The target was a DUF1573 domain-containing protein from the PVC group of bacteria: MKTNLLPALLLATAGVLSIQAQEPAAPAALSPKIVCAAPVYDFGETNNTGFIEHDFPIRNEGTLSLEIRGVSATCGCTAVKPSQDVIPPGGEASIRARLDLRGRNGVQIKTITVQSNDPQTPTLSLQLKGTAVQALRAQPPSLFFGRVEPNAVRNRTFDIIAAQGPIQITGVRTDNPGLVVAPVAPEAGADGSSHRFELTLDAALPEGNINGSIFVKTDRADLPELAIPVAAYIVNAAEPAPAVETTPGP

The starting binder was a 122-residue nanobody: QVQLQESGGGLVQAGGSLRLSCAASGTPLSIRPVGWYRQAPGKERELVAGISPDGSTKYADSVKGRFTISRDNAKNTVYLQMNSLKPEDTAVYYCAVVVDVFTYRASDVGYWGQGTQVTVSS

Backbone model:
């Protein structure tokens, strides 16, 4: 890049021993200069259950005050100007960025754009990148029974699948005691990367809408509980037929 | 309506035995984890023993080797056989249906029985 801004070079013309400076010292450039030494933050493979937060350090390596005029980010990522948006020569500030990985899978590349009064770099690009992974999932992801008539099937199986090899399931609970979960014995040769369970809608559930969740805990401390939504509309049995009156024959 | 009815409690001398029963109505116990819990005066309710639908059992360290939990699916009843009773076993004993597959914490209980008193005299 041909720079229009040259820092004053006090080569000691150090040539101290020489009156012939090979490169005469240029006057100090009078401008701000925005610099980020690490403009790309790679968050690696990260589970999609949370957020990425990162502070991008910004320096003013120029000779005039640097003014941060705007900060924007691509959808799903937010970035904010520092509280002090005028940075003196040699000063520092941070651009805070936050990326919500919930609901995302695969490669994520998010651009943060910083606008300033630096005439050579009026727009500075910063980047968050990495891969959002779903380490633990349910199949199906939800258990929606719909309308449950008195003779309808009241059970369904679901699998807990670990994408990164075998996992131990350490807790499976529900927020409604009428939602009853039991494990299904694994098939011979199972390696523990998939665990099958059966949900049963208890006969004592009241008529009407039932909403609840199954919560699954594992031996992975880095993974939060997995929640599996459950819904059904329970229809009570038809009113029993009146008892047949038995007239004693004697 | 799910109801749990405990029976078999009472007064017994140290070293003796009691068999507690928990009969359920309104739901089969064969598809649910079931626990026996106890609460001594001034203490928190604690797990004594649990049995899961596959027949796996769990016991508190203080009762291992002395107490046995079992289930009779035909009678929809869970039992706690308590042998070699000690005064420290004195408590109200509660039958409970648990909503977690792998843990028996009291917070994981969906239905409690009313409790039966066990008193062990020295």
């Amino acid at each position: 890049m041909k720079t229009n801004l040259l820092p004053a070079l006090l080569l000691a013309t150090a040539g101290v021993l020489s009156i012939q400076a090979q490169e005469p010292a240029a006057p100090a450039a009078l401008s701000p200069k925005i610099v980020c030494a690490a403009p790309v933050y790679d968050f690696g493979e990260t589970n999609n259950t949370g957020f990425i937060e990162h502070d991008f350090p910004i320096r003013n390596e120029g000779t005039l005050s640097l003014e941060i005029r705007g900060v924007s980010a691509t959808c799903g990522c937010t970035a904010v100007k520092p509280s002090q948006d005028v940075i003196p020569p040699g000063g520092e500030a941070s651009i805070r960025a936050r990326l919500d990985l919930r609901g995302r899978n695969g490669v994520q590349i998010k651009t943060i754009t910083v606008q300033s009064n630096d005439p050579q770099t009026p727009t500075l690009s910063l980047q968050l990148k990495g891969t959002a992974v779903q380490a633990l999932r349910a199949q199906p992801p939800s258990l929606f029974f719909g309308r449950v008539e008195p003779n309808a099937v009241r059970n369904r199986t679901f699998d807990i699948i670990a994408a990164q090899g075998p996992i131990q399931i350490t807790g499976v609970r529900t927020d409604n005691p009428g939602l009853v979960v039991a494990p299904v014995a694994p098939e011979a040769g199972a390696d523990g990367s998939s665990h099958r369970f059966e949900l049963t809608l208890d006969a004592a559930l009241p008529e009407g809408n039932i909403n609840g969740s199954i919560f699954v805990k594992t031996d992975r401390a880095d993974l939060p509980e997995l929640a599996i939504p459950v819904a059904a509309y329970i229809v009570n049995a038809a009113e029993p037929a009146p008892a047949v009156e038995t007239t004693p024959g004697p | 309506q799910v109801q749990l009815q405990e029976s078999g409690g009472g007064l017994v001398q140290a070293g003796g035995s009691l068999r507690l029963s928990c009969a359920a109505s309104g739901t089969p116990l064969s598809i649910r984890p079931v626990g026996w819990y106890r609460q001594a005066p001034g203490k928190e309710r604690e797990l004594v023993a649990g049995i899961s639908p596959d027949g796996s059992t769990k016991y508190a360290d203080s009762v291992k080797g002395r107490f046995t939990i079992s289930r009779d699916n035909a009678k929809n009843t869970v039992y706690l056989q308590m042998n070699s009773l000690k005064p420290e076993d004195t408590a109200v004993y509660y039958c409970a249906v648990v909503v977690d597959v792998f843990t028996y914490r009291a917070s994981d209980v969906g239905y409690w029985g009313q409790g039966t008193q066990v008193t062990v005299s020295s």

The site comprised target strand residues T170 to R173, V180 to P183, F197 and T200, with loop residues I169, P177, A185, D202 and A204. Numbering is sequential along each chain, so positions above 122 belong to the target.

All structures and outcomes here reflect a computer model's view of the interface, not laboratory measurements. Each variant was built on the best design so far, the incumbent, and compared with it. The starting nanobody could not be placed reliably on the target.

## Variant 1: I31T

I31T, in CDR1, was predicted to impair binding. Neither design had a dependable pose, so contacts could not explain why the smaller, polar threonine fared worse. I31 stayed.

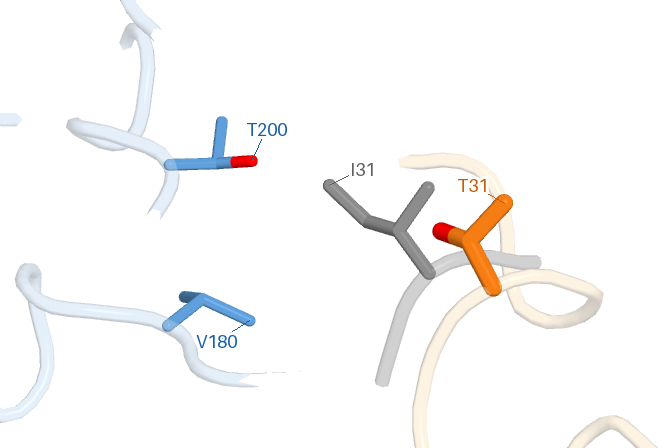
I31T is shown near target V180 and T200, with the old side chain gray, the new one orange and target residues blue. Dashes in these pictures mark polar contacts in a single prediction; the text goes by what most predictions agree on, which may be fewer bonds.

## Variant 2: D54I

With D54I in CDR2, computed binding went up. The nanobody now had a credible pose, with I54 grazing target P183. A hydrocarbon side chain probably suited that nonpolar ring better than a charged carboxylate did. This variant became the incumbent.

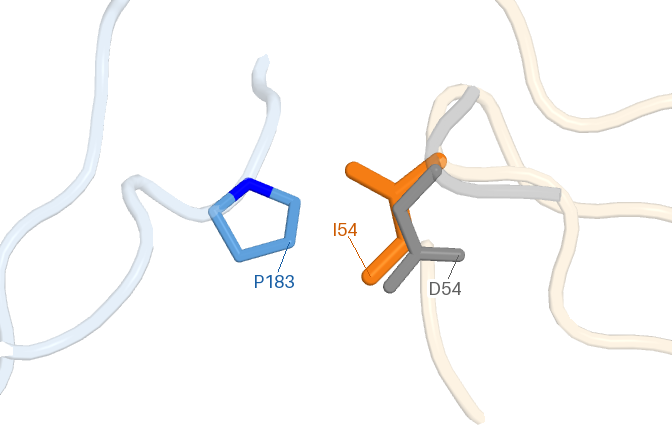
D54I is shown beside target P183.

## Variant 3: V101K+D108W

V101K+D108W, both in CDR3, was expected to reduce affinity sharply. V101 had packed against target V172 and made a backbone hydrogen bond with it, while D108 had brushed R173. The variant had no reliable pose. Lysine's charge may have suited the nonpolar contact poorly, but the replacements were not tested separately. Both were discarded.

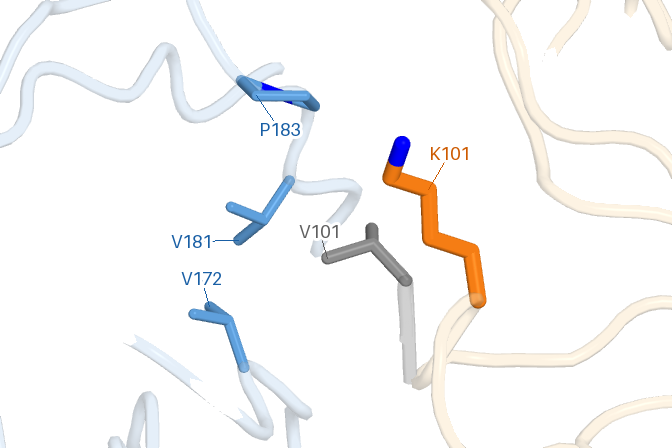
V101K is overlaid on the earlier pose, near target V172, V181 and P183.

## Variant 4: F102Y

F102Y, in CDR3, was predicted to be advantageous. Like phenylalanine, tyrosine lay against target I169, T170, G171, V172 and F197, and the neighboring binder residue V101 gained contact with V181. The added hydroxyl made no evident hydrogen bond, so the benefit may have come from a subtle reseating of the loop. Y102 was carried forward.

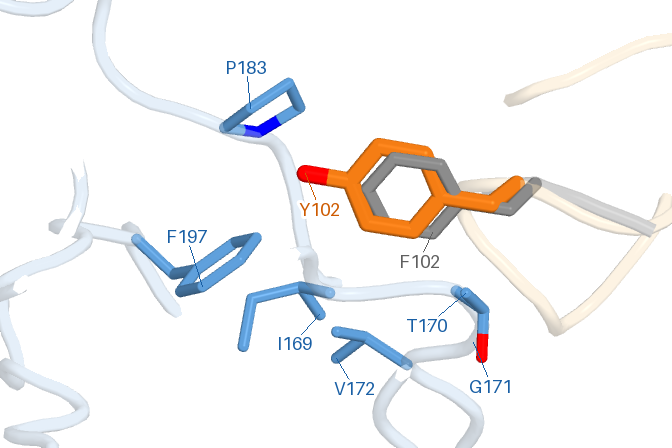
F102Y is shown among target I169, T170, G171, V172, P183 and F197.

## Variant 5: R32Y

Computed binding fell steeply with R32Y in CDR1. Arginine had hydrogen-bonded to the backbone of target P177, packed against V180 and formed a salt bridge with D202. Tyrosine lacks its charge and flexible reach, which may explain why the pose became uncertain. R32 remained.

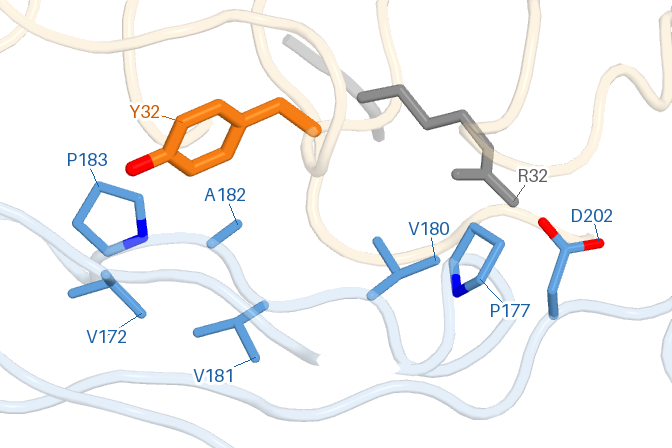
R32Y is shown with target residues including P177, V180 and D202.

## Variant 6: D100V

D100V, in CDR3, was predicted to be highly damaging. Aspartate had rested against target G171, V172 and R173 and hydrogen-bonded to the V172 backbone. Valine's side chain cannot form such a bond, which may have mattered in this background, and no trustworthy pose emerged. The incumbent stood.

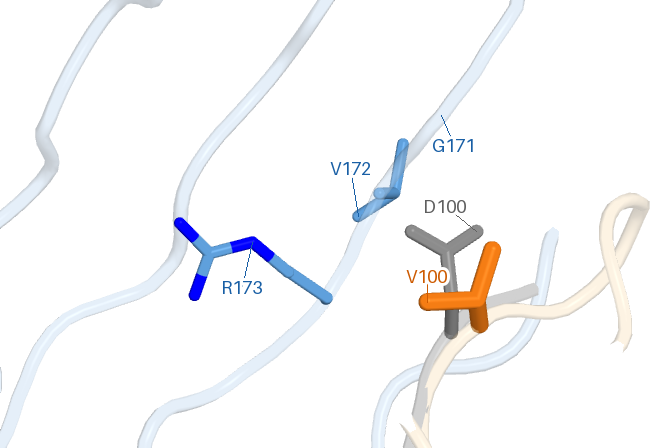
D100V is overlaid on the earlier pose, beside target G171, V172 and R173.

## Variant 7: Y111W

Predicted binding was greatly reduced by Y111W in CDR3. Both rings packed against target P177, but binder V99 lost its backbone hydrogen bond with T174. The larger indole may have displaced the loop, though the contacts did not fully explain so large a drop. Y111 was kept.

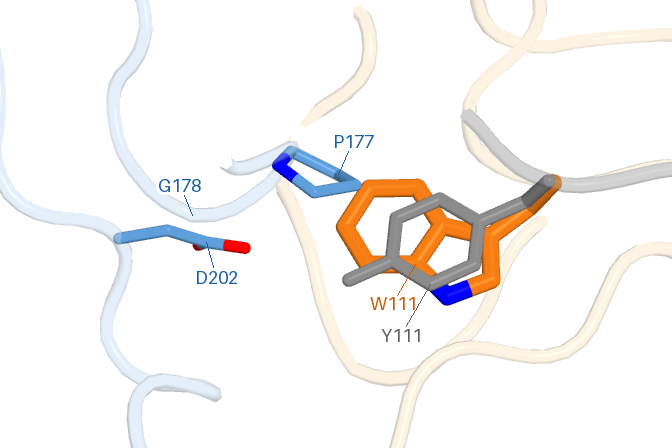
Y111W is shown near target P177, G178 and D202.

## Variant 8: T27I+R32W

T27I+R32W, both in CDR1, was expected to reduce affinity substantially. The variant gave up the T27 hydroxyl, which had hydrogen-bonded to target D202, and the arginine that had engaged P177, V180 and D202. No reliable pose remained. Removing both polar partners of D202 was a plausible cause, and neither replacement was kept.

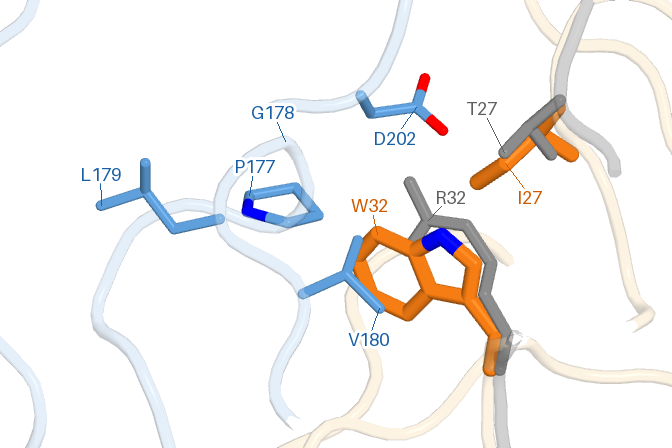
T27I+R32W is overlaid on the earlier pose, near target P177, V180 and D202.

## Variant 9: P53S+V99L

P53S+V99L was predicted to improve binding. In CDR2, proline had packed against target A182, whereas serine only skimmed A182 and P183. In CDR3, L99 preserved valine's backbone hydrogen bond with T174 and its contact with P177. Greater CDR2 flexibility or leucine's longer reach may have helped, but the contacts singled out neither. Both entered the incumbent.

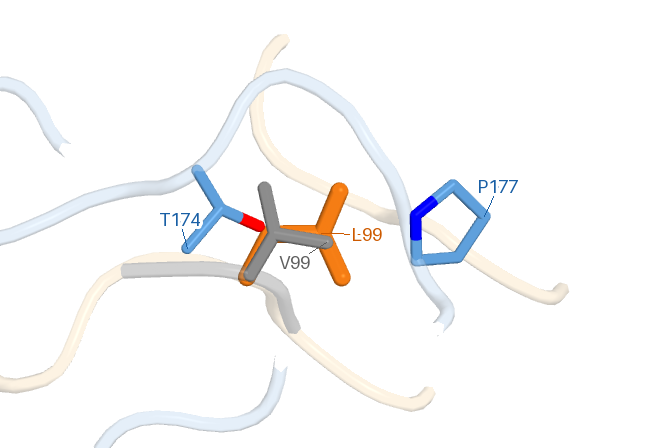
V99L is shown beside target T174 and P177.

## Variant 10: P33Q+D100V

Computed binding rose with P33Q+D100V. Position 33, in CDR1, had no consistent target contact before or after. V100 packed against target G171 and R173 but lacked aspartate's packing and hydrogen bond with V172. Elsewhere in CDR3, L99 lost its bond with T174, and Y102 exchanged G171 and V172 for P183.

D100V alone had been predicted to be highly damaging, so its effect apparently depended on context. Q33, the intervening P53S+V99L, or both may have let the loop settle differently. The pair was carried forward.

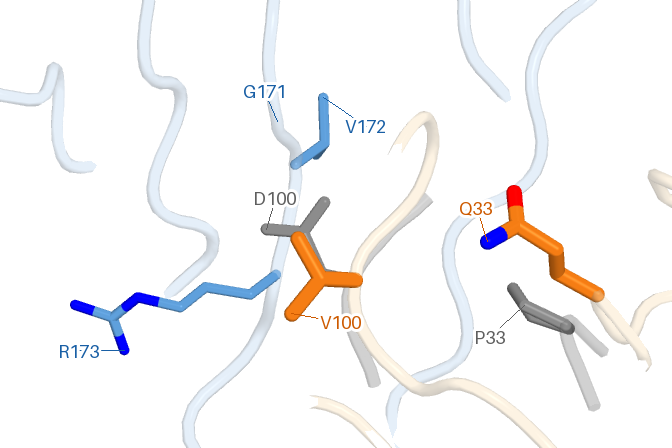
P33Q+D100V is shown with target G171, V172 and R173.

## Variant 11: R32Y+V100F

R32Y+V100F was predicted to impair binding severely. R32 no longer formed its salt bridge in the incumbent, but still bonded to the target P177 backbone and packed against V180. V100 had lain against G171 and R173. With both replaced, the pose was uncertain. R32Y had already fared badly alone, so phenylalanine's share was unclear. Both were dropped.

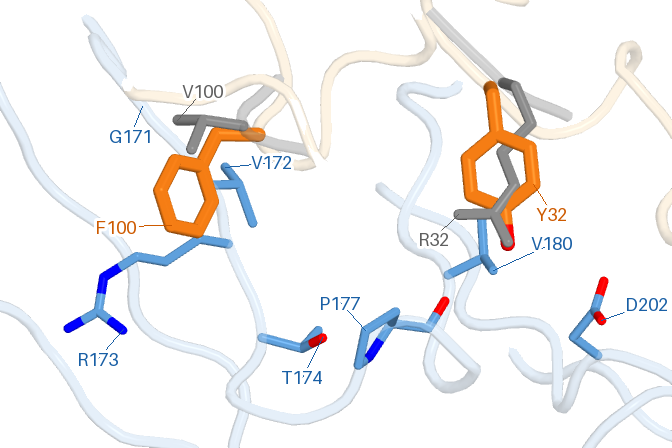
R32Y+V100F is overlaid on the earlier pose, near target G171, R173, P177 and V180.

## Variant 12: V100K

With V100K in CDR3, computed binding went down sharply. Lysine touched the same target residues as valine, G171 and R173, so the contacts alone did not explain the loss. Repulsion between lysine and the positively charged R173 was a plausible reason. V100 stayed.

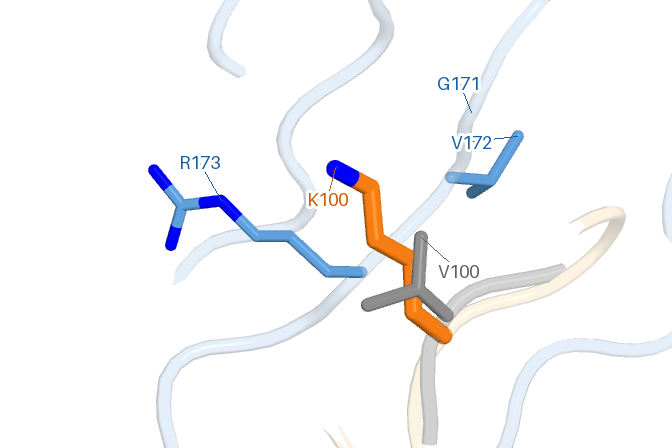
V100K is shown beside target G171, V172 and R173.

## Variant 13: T27K+I54W

T27K+I54W was expected to reduce affinity considerably. K27 packed against target D202 and A204 without reproducing threonine's hydrogen bond to D202. W54 contacted A182 and P183, where isoleucine had covered P183 and A185. Binder I31 also lost contact with T200, and Y111 with P177. Either larger side chain could have shifted the nanobody, and neither was retained.

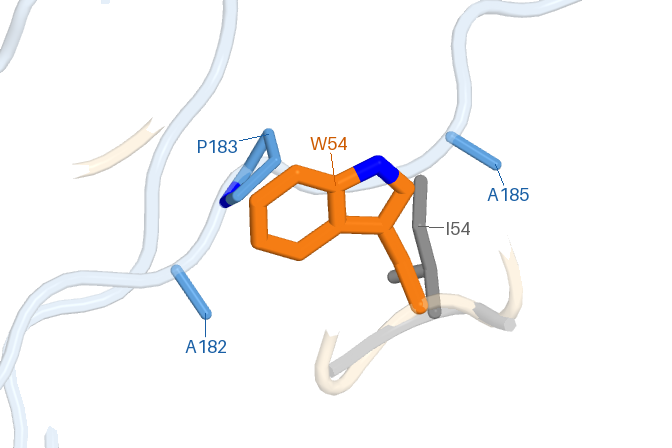
I54W is shown near target A182, P183 and A185.

## Variant 14: I54L

I54L, in CDR2, left predicted binding essentially unchanged. Leucine packed against target P183 and A185 just as isoleucine had, suggesting that size and hydrophobicity mattered more than branching. The incumbent kept I54.

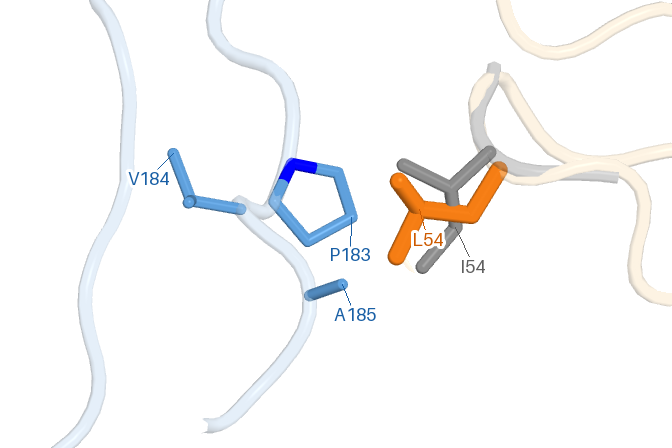
I54L is shown beside target P183, V184 and A185.

## Variant 15: T27Y+R32S

T27Y+R32S, both in CDR1, was predicted to be very damaging. T27 had hydrogen-bonded to target D202, and R32 had engaged P177 and V180. The variant could not be placed reliably. Serine was probably too short to stand in for arginine, and tyrosine may have been too bulky for threonine's role, though their effects were not separated. The incumbent stood.

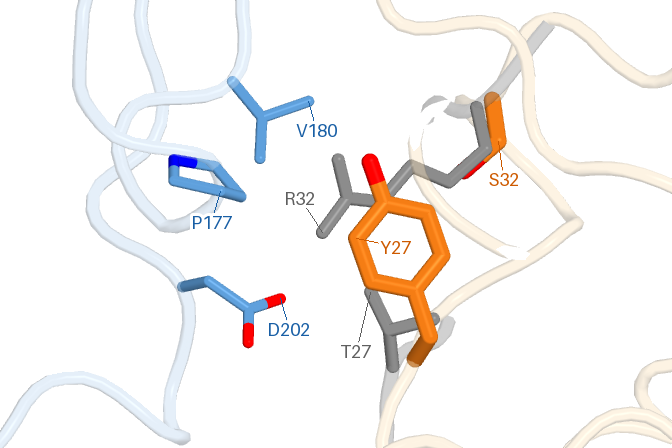
T27Y+R32S is overlaid on the earlier pose, near target P177, V180 and D202.

## What the predictions favored

The best design was variant 10, carrying P33Q+P53S+D54I+V99L+D100V+F102Y: QVQLQESGGGLVQAGGSLRLSCAASGTPLSIRQVGWYRQAPGKERELVAGISSIGSTKYADSVKGRFTISRDNAKNTVYLQMNSLKPEDTAVYYCAVVLVVYTYRASDVGYWGQGTQVTVSS

Its predicted binding was far better than that of the start, and its interface was modelled with confidence.

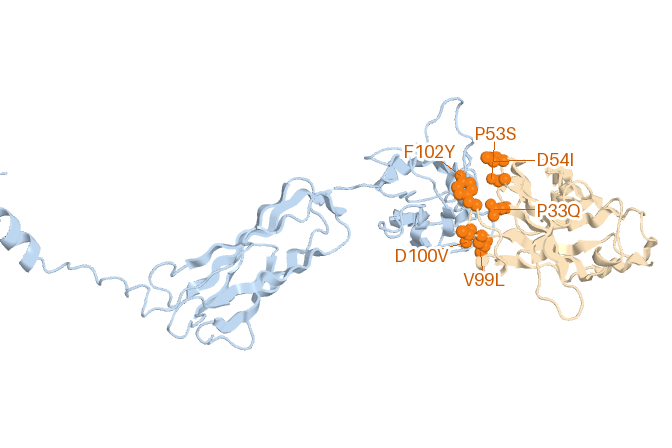
The final complex is shown with the target pale blue, the binder pale orange and side chains that differ from the start as orange spheres.

The predictions favored largely nonpolar packing, secured by a few hydrogen bonds. In CDR3, V101 bonded backbone to backbone with target V172 and packed against V172, V181 and P183, while aromatic Y102 covered I169, T170, P183 and F197. L99 and Y111 met P177. Compact V100 suited G171 and R173, but was favored only alongside Q33, S53 and L99.

In CDR2, the target's P183 and A185 were well served by isoleucine or leucine at position 54. In CDR1, the preferred arrangement had hydrophobic I31 against V180 and T200, the small T27 donating a hydrogen bond to D202, and the long R32 reaching the P177 backbone.

The predictions argued against replacing R32, putting lysine at 100 beside target R173, enlarging Y111 to tryptophan, or placing threonine at 31 or aspartate at 54. Larger residues at 27, lysine at 101 and tryptophan at 54 or 108 also warranted caution, although they were tested only in pairs.